# Designing a minibinder against fibroblast growth factor

The target is fibroblast growth factor: MRRRLWLGLVWLLLAQEPDAPTALRRVRNYPHLEGDVRWRRLFSSTHFFLRVDPTGRVQGTRWRHSLESVVEIRSVRVGVVVIKAAYSGFYVAMNRRGRLYGSRVYTVDCRFQERIEENGYNTYAALRWRHHGQPMFLALDRRGAPRPGGRTQRHHLSTHFLPVLVS

The starting binder is: SEKEKELAEALSEYMAAKAKLEFVASLFESFLDRRDAGETGGETEEELARRDRILFHMLLKAVAKYLKKRARLEEAIAAQ

Co-folded model of the target and the binder:
């Protein structure tokens, strides 16, 4: 009951918009202002949802309603995204050695090349770092653990994620 | 110009904060709807209470950020 009152107040607040349409017309020459954020759960082909726990560890969970699996996916340019845990604020990151981790700070480790593969799943390759000239991918193995980037391949099931709408 | 750049930045941050608040509000509303309908997937009362507290905290944080970015946008509009 009390929580519904709070939600009602939030919706009322949101109905009272500033003059944003006029501001949009004034700055249309700045295209980086366009919305580019998606909220998703990333569901791996190994049947785990990508999760960042409260300590910043990247893991998998089978729990479809976990709040820790809700991520904000922001496009920073064509084909390049940043993935941020919506609850904790940790960025999903991969370092030069191929280790997945949660970062409190936005760095180059947080940028991934997002590609839609022919099977309709997405892959996420570290933008900055490679392993012997090969891309390193975001991956969850068959136990739901992160796979080291140096042991990942584009076509392997562990690197394939379906971005599902959050329910 | 510098004023136009500031307006553009303020608008971008406002739109992001607004979208985040809308998302969190919808997420919390969906949670409450499922709880009221008994469609919680076998979670215990304690687990449901924890999710309620987490979602409410997320909502309050999103409201605070939205209000801050809205105020910045209103200032940038007025400076034109």
């Amino acid at each position: 009951m009390r929580r519904r009152l709070w939600l009602g107040l939030v919706w009322l607040l949101l109905a009272q918009e500033p003059d944003a349409p006029t501001a949009l017309r004034r700055v249309r020459n700045y295209p980086h202002l366009e919305g580019d954020v998606r909220w998703r759960r990333l569901f791996s082909s190994t049947h785990f949802f990508l999760r960042v726990d409260p300590t910043g560890r990247v893991q998998g969970t089978r729990w479809r309603h976990s709040l820790e699996s809700v991520v904000e996916i922001r496009s920073v340019r064509v084909g390049v995204v940043v993935i941020k845990a919506a609850y904790s604020g940790f960025y999903v990151a991969m370092n030069r050695r191929g280790r997945l981790y949660g970062s409190r700070v936005y760095t180059v480790d947080c940028r991934f090349q997002e590609r839609i593969e022919e099977n309709g799943y997405n892959t996420y390759a570290a933008l900055r770092w490679r392993h012997h000239g090969q891309p390193m991918f975001l991956a969850l193995d068959r136990r739901g653990a992160p796979r080291p980037g140096g042991r990942t391949q584009r076509h392997h099931l562990s690197t394939h994620f379906l971005p599902v709408l959050v329910s | 110009s510098e004023k136009e750049k500031e307006l553009a930045e303020a608008l971008s941050e406002y739109m992001a904060a607004k979208a985040k608040l809308e998302f969190v509000a919808s997420l919390f509303e969906s949670f409450l709807d499922r709880r009221d309908a008994g469609e919680t997937g076998g979670e215990t009362e304690e687990e449901l209470a924890r999710r309620d507290r987490i979602l409410f905290h997320m909502l309050l944080k999103a409201v605070a950020k939205y209000l801050k970015k809205r105020a910045r946008l209103e200032e940038a509009i007025a400076a034109q």

All structures and outcomes here are computed predictions, not laboratory measurements.

## Along the binder's two helices

Problem: What does L11V/S26Y/R70K do to the starting binder?

Solution: It is predicted to impair binding. Binder V11 trades target L24 for V27, and Y26 only grazes the target. Binder K70 keeps arginine's hydrogen bond to the target Q16 backbone but leaves P18, so lost packing may contribute.

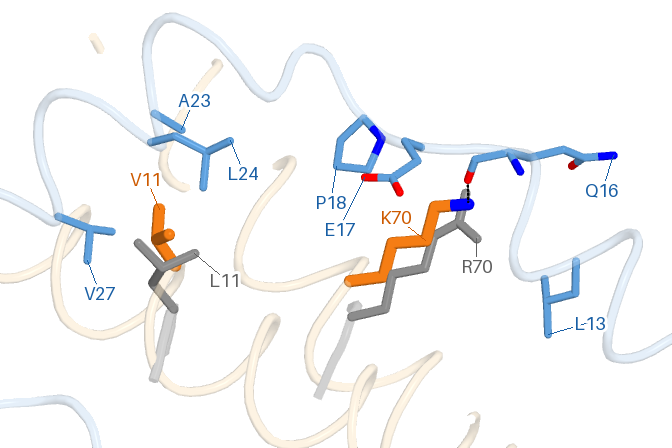
L11V and R70K near target Q16, P18, A23, L24 and V27, with old side chains gray, new ones orange and target residues blue. Dashes in these pictures mark polar contacts in a single prediction; a bond that most other predictions lack is treated as absent in the text.

Problem: How does F23Y/L32R/E74Y compare with the start?

Solution: Predicted affinity decreases sharply, and no reliable bound arrangement emerges. Originally, binder F23 sits against target W39, V70 and V166, and binder L32 against target R3 and R4. A hydroxyl may suit the first, greasy patch poorly, and a positive charge may repel the second.

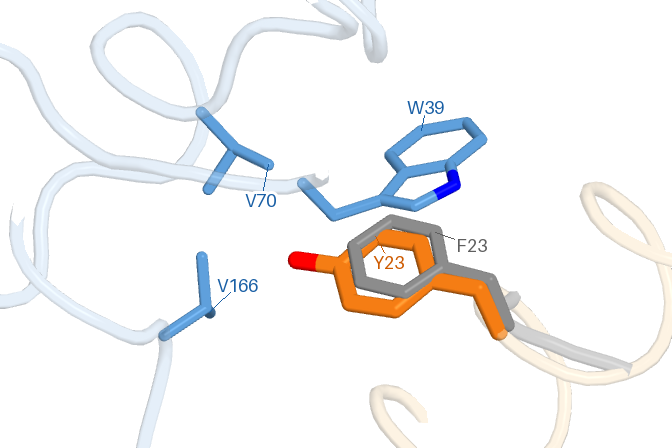
F23Y beside target W39, V70 and V166.

Problem: What follows from three larger side chains, S26M/L55F/V63I?

Solution: The variant is computed to be strongly unfavorable. Binder M26 now meets target W11, I63 reaches target W6 and V10, and F55 retains target L67. Binder L32 loses target R3, but the contacts do not readily explain so large a drop.

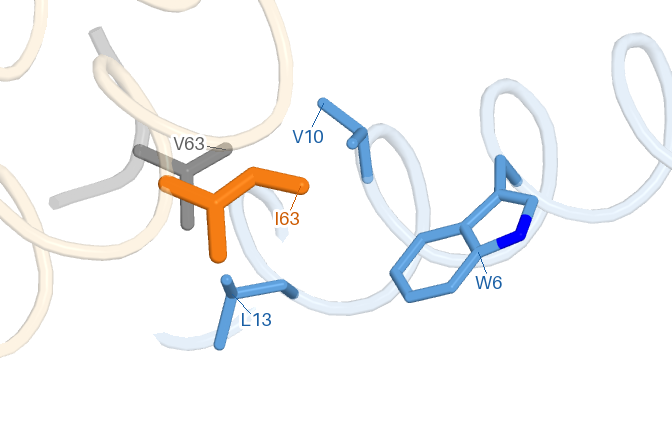
V63I among target W6, V10 and L13.

## Target loops and nearby surfaces

Problem: How does the start respond to S12H/E74W/I77W?

Solution: Predicted affinity increases greatly, making this the incumbent, the design that later mutations build on. On binder helix 2, E74 only skims target P18, whereas W74 lies against P18 and A20, plausibly because a broad ring suits these small nonpolar residues. Binder H12 keeps target L33, while position 77 loses target A23. Binder K20 and R51 also gain salt bridges to target E72 and E68, respectively. No single mutation can take the credit.

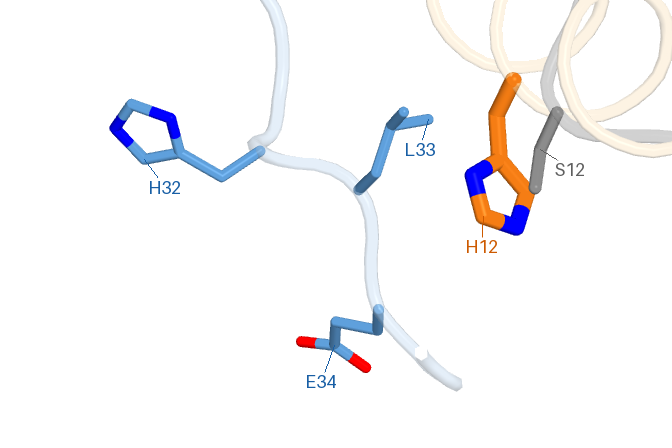
S12H alongside target H32, L33 and E34.

Problem: What does H12A/A25V/W74E do to this incumbent?

Solution: It is predicted to impair binding severely. Binder A12 lets go of target L33, and E74 gives up the ring's packing against target P18 and A20. Binder V25 touches target L7 and V10 as well as W11, possibly crowding that helix. The result fits a useful W74 without isolating it.

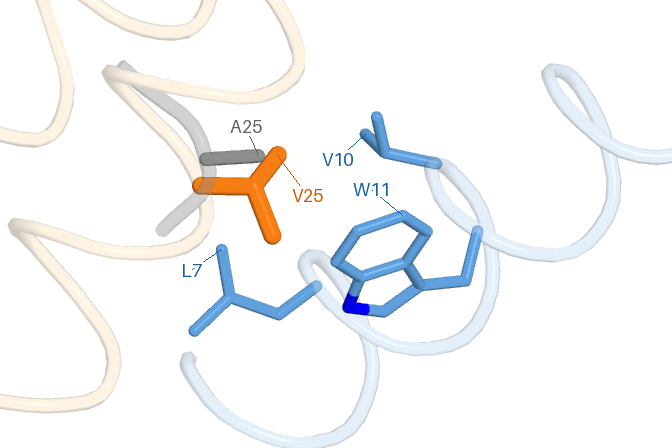
A25V facing target L7, V10 and W11.

## Around target W63 and L67

Problem: Where does A19R/R51E/L73F lead?

Solution: It is computed to be favorable, and all three mutations carry forward. Binder E51 lies against target W63 and L67, surrendering arginine's salt bridge to E68 and hydrogen bond to Y87. Neighboring binder R50 takes over that salt bridge, and binder Y66 gains a hydrogen bond to target E17, which may compensate. Binder R19 keeps target W39, while F73 has no lasting partner.

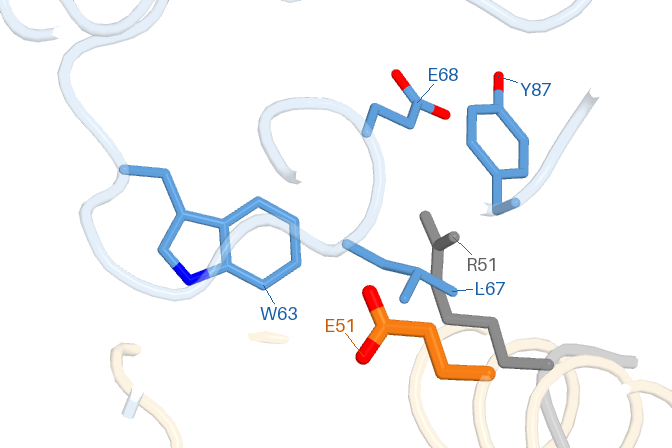
R51E with target W63, L67, E68 and Y87.

Problem: What happens when E39D/E43Q/E75A replaces three glutamates?

Solution: Predicted affinity is essentially unchanged, so the incumbent stays. Binder positions 39 and 75 lack persistent contacts either way, and loop residue Q43 meets target W63 as glutamate does. Binder R34 loses its hydrogen bond to the target S167 backbone without evident cost.

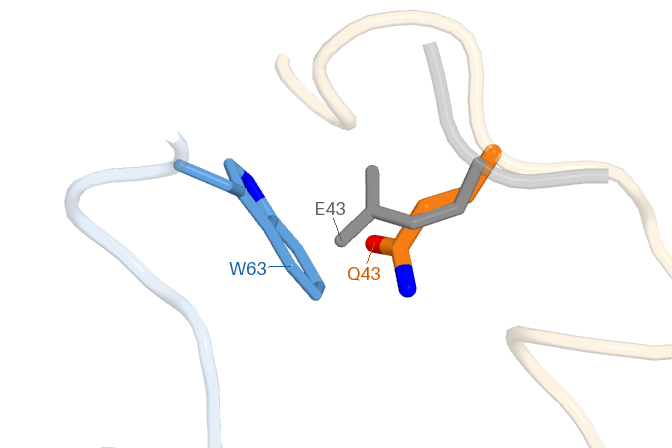
E43Q next to target W63.

## The target's N-terminal helix

Problem: How does R34T/Y66I/F73I fare?

Solution: Predicted affinity decreases steeply. Binder Y66 covers target L13, L14 and E17 and hydrogen-bonds to E17; isoleucine, lacking ring and hydroxyl, hardly reaches them. Binder T34 drops target H65 and S167, and W74 loses target P18 and A20. The damage may therefore come from several sites.

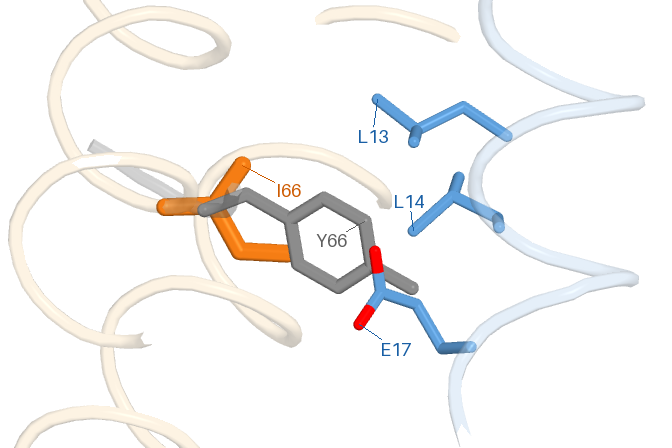
Y66I opposite target L13, L14 and E17.

Problem: What is the effect of L21K/E29I/L59E?

Solution: It is computed to be highly unfavorable, leaving no dependable model of the complex. In the incumbent, these three binder positions together cover target L7, V10 and L14. Replacing two leucines with charged residues against this hydrophobic stripe is the likely cause, since burying a charge strips away its water.

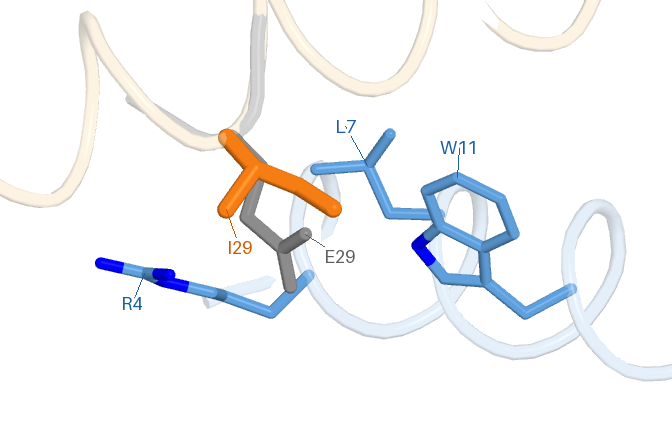
E29I, overlaid on the incumbent's pose, near target R4, L7 and W11.

Problem: What comes of S1N/E43G/F56M?

Solution: The variant is computed to be neutral and is not kept. Binder M56 preserves phenylalanine's contacts with target R3 and W6, suggesting that a flexible hydrophobic chain can stand in for the ring. Binder G43 largely withdraws from target W63, and N1 loses only a glancing touch on target Y30.

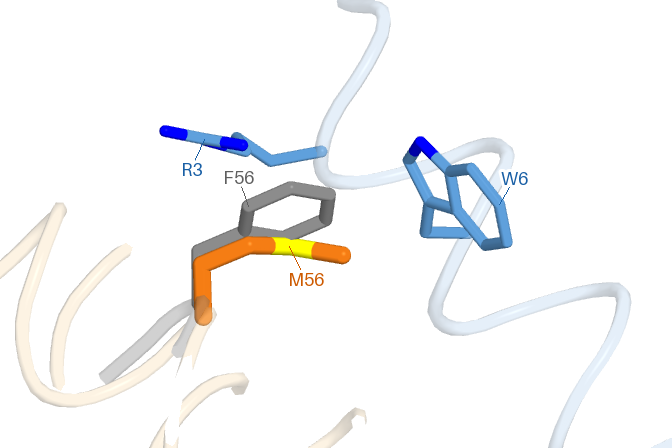
F56M against target R3 and W6.

Problem: How does helix 1 respond to E4R/E22K/A25N?

Solution: These mutations are predicted to impair binding. Binder R4 settles against target Y30 and K22 retains target L14, but N25 shifts from target W11 to L7 and V10. A polar amide may fit poorly there, and binder L59 also loses target L7.

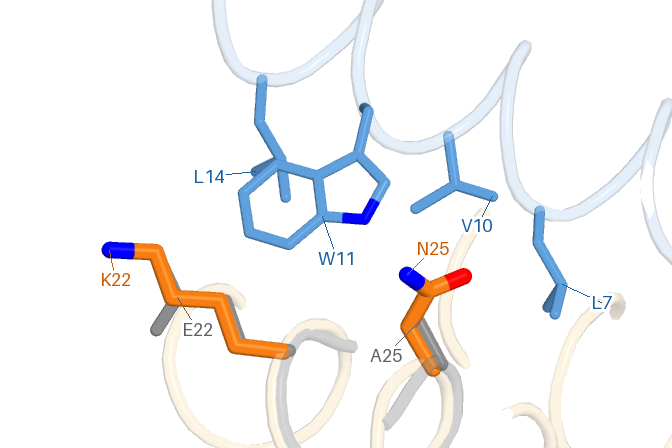
A25N and E22K along target L7, V10, W11 and L14.

## Target W39, L67 and Y87

Problem: What does H12S/R19A/E51K change?

Solution: Predicted affinity holds about level, and the incumbent remains. Binder S12 hydrogen-bonds to the target E34 backbone, A19 still touches target W39, and K51 keeps target L67 while exchanging W63 for Y87. Binder R50 loses its salt bridge, so gains and losses may cancel. Neither R19 nor E51 appears indispensable to the binder.

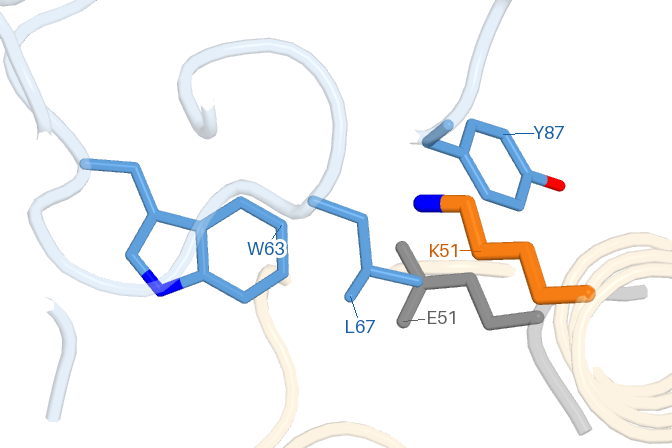
E51K near target W63, L67 and Y87.

## From target R3 to W39

Problem: How does L21F/E43D/F73W compare with the incumbent?

Solution: It is predicted to impair binding greatly. Binder F21 adds target L13 to V10 and L14, W73 reaches target A23, and D43 keeps target W63. However, binder F28 and L59 both lose target L7. The larger residue at 21 may wedge the helices apart, though it is not tested alone.

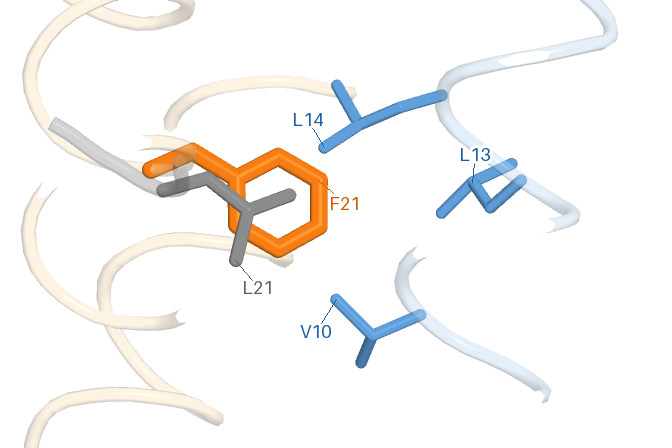
L21F among target V10, L13 and L14.

Problem: What results from K18R/I54L/F56I?

Solution: Predicted affinity decreases. Binder R18 gains a salt bridge to target E17, and L54 keeps target L67 and Y87. Yet binder positions 56 and 60 both lose target W6, suggesting that branched isoleucine lacks the reach of phenylalanine or methionine.

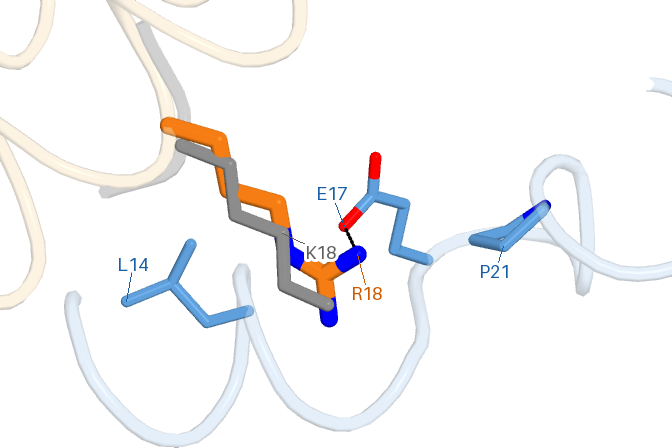
K18R with target L14, E17 and P21.

Problem: What does S1N/R19S/F56M do?

Solution: It is computed to be unfavorable. Binder M56 again holds target R3 and W6, but S19 scarcely meets target W39, and K20 loses its salt bridge to target E72. Since S1N and F56M also appear in a neutral variant, suspicion falls on serine, which may offer the tryptophan less nonpolar surface than alanine or arginine.

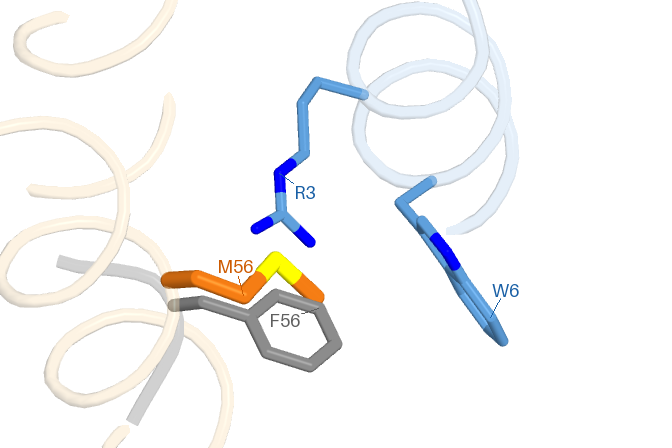
F56M beside target R3 and W6.

## What this target wants from a binder

The best design carries S12H/A19R/R51E/L73F/E74W/I77W and is predicted to bind far better than the start: SEKEKELAEALHEYMAAKRKLEFVASLFESFLDRRDAGETGGETEEELAREDRILFHMLLKAVAKYLKKRARFWEAWAAQ

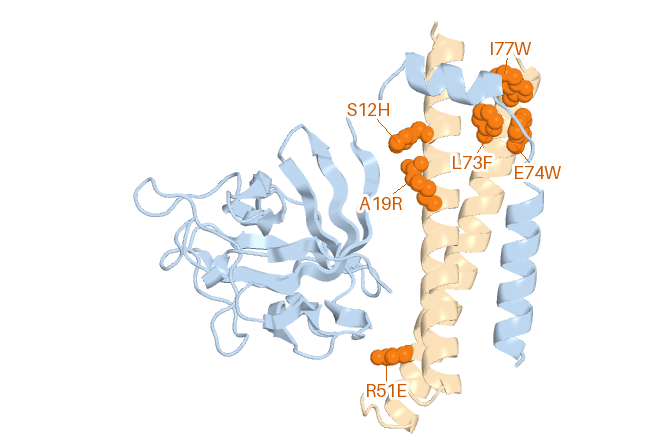
The final complex, with the target pale blue, the binder pale orange and mutated side chains as orange spheres.

The predictions favor a closely fitted hydrophobic face against the target's N-terminal helix: binder L21, F28, L59 and L60, a small A25, and phenylalanine or methionine at 56. Binder D33, D36 and D52 complement target R3 and R4 with negative charge.

They also favor designs with aromatic binder residues at three sites: F23 against target W39, V70 and V166; Y66 against target L13, L14 and E17; and W74 against target P18 and A20. Binder K20 and R50 supply salt bridges, position 19 accepts alanine or arginine, and 51 tolerates either charge.

Because mutations come in groups, the cautions are inferences: avoid charges at binder 21 and 59, extra bulk at 21 and 25, serine at 19, and isoleucine at 56 or 66. Added contacts are no guarantee of better predicted binding, especially when existing packing is lost.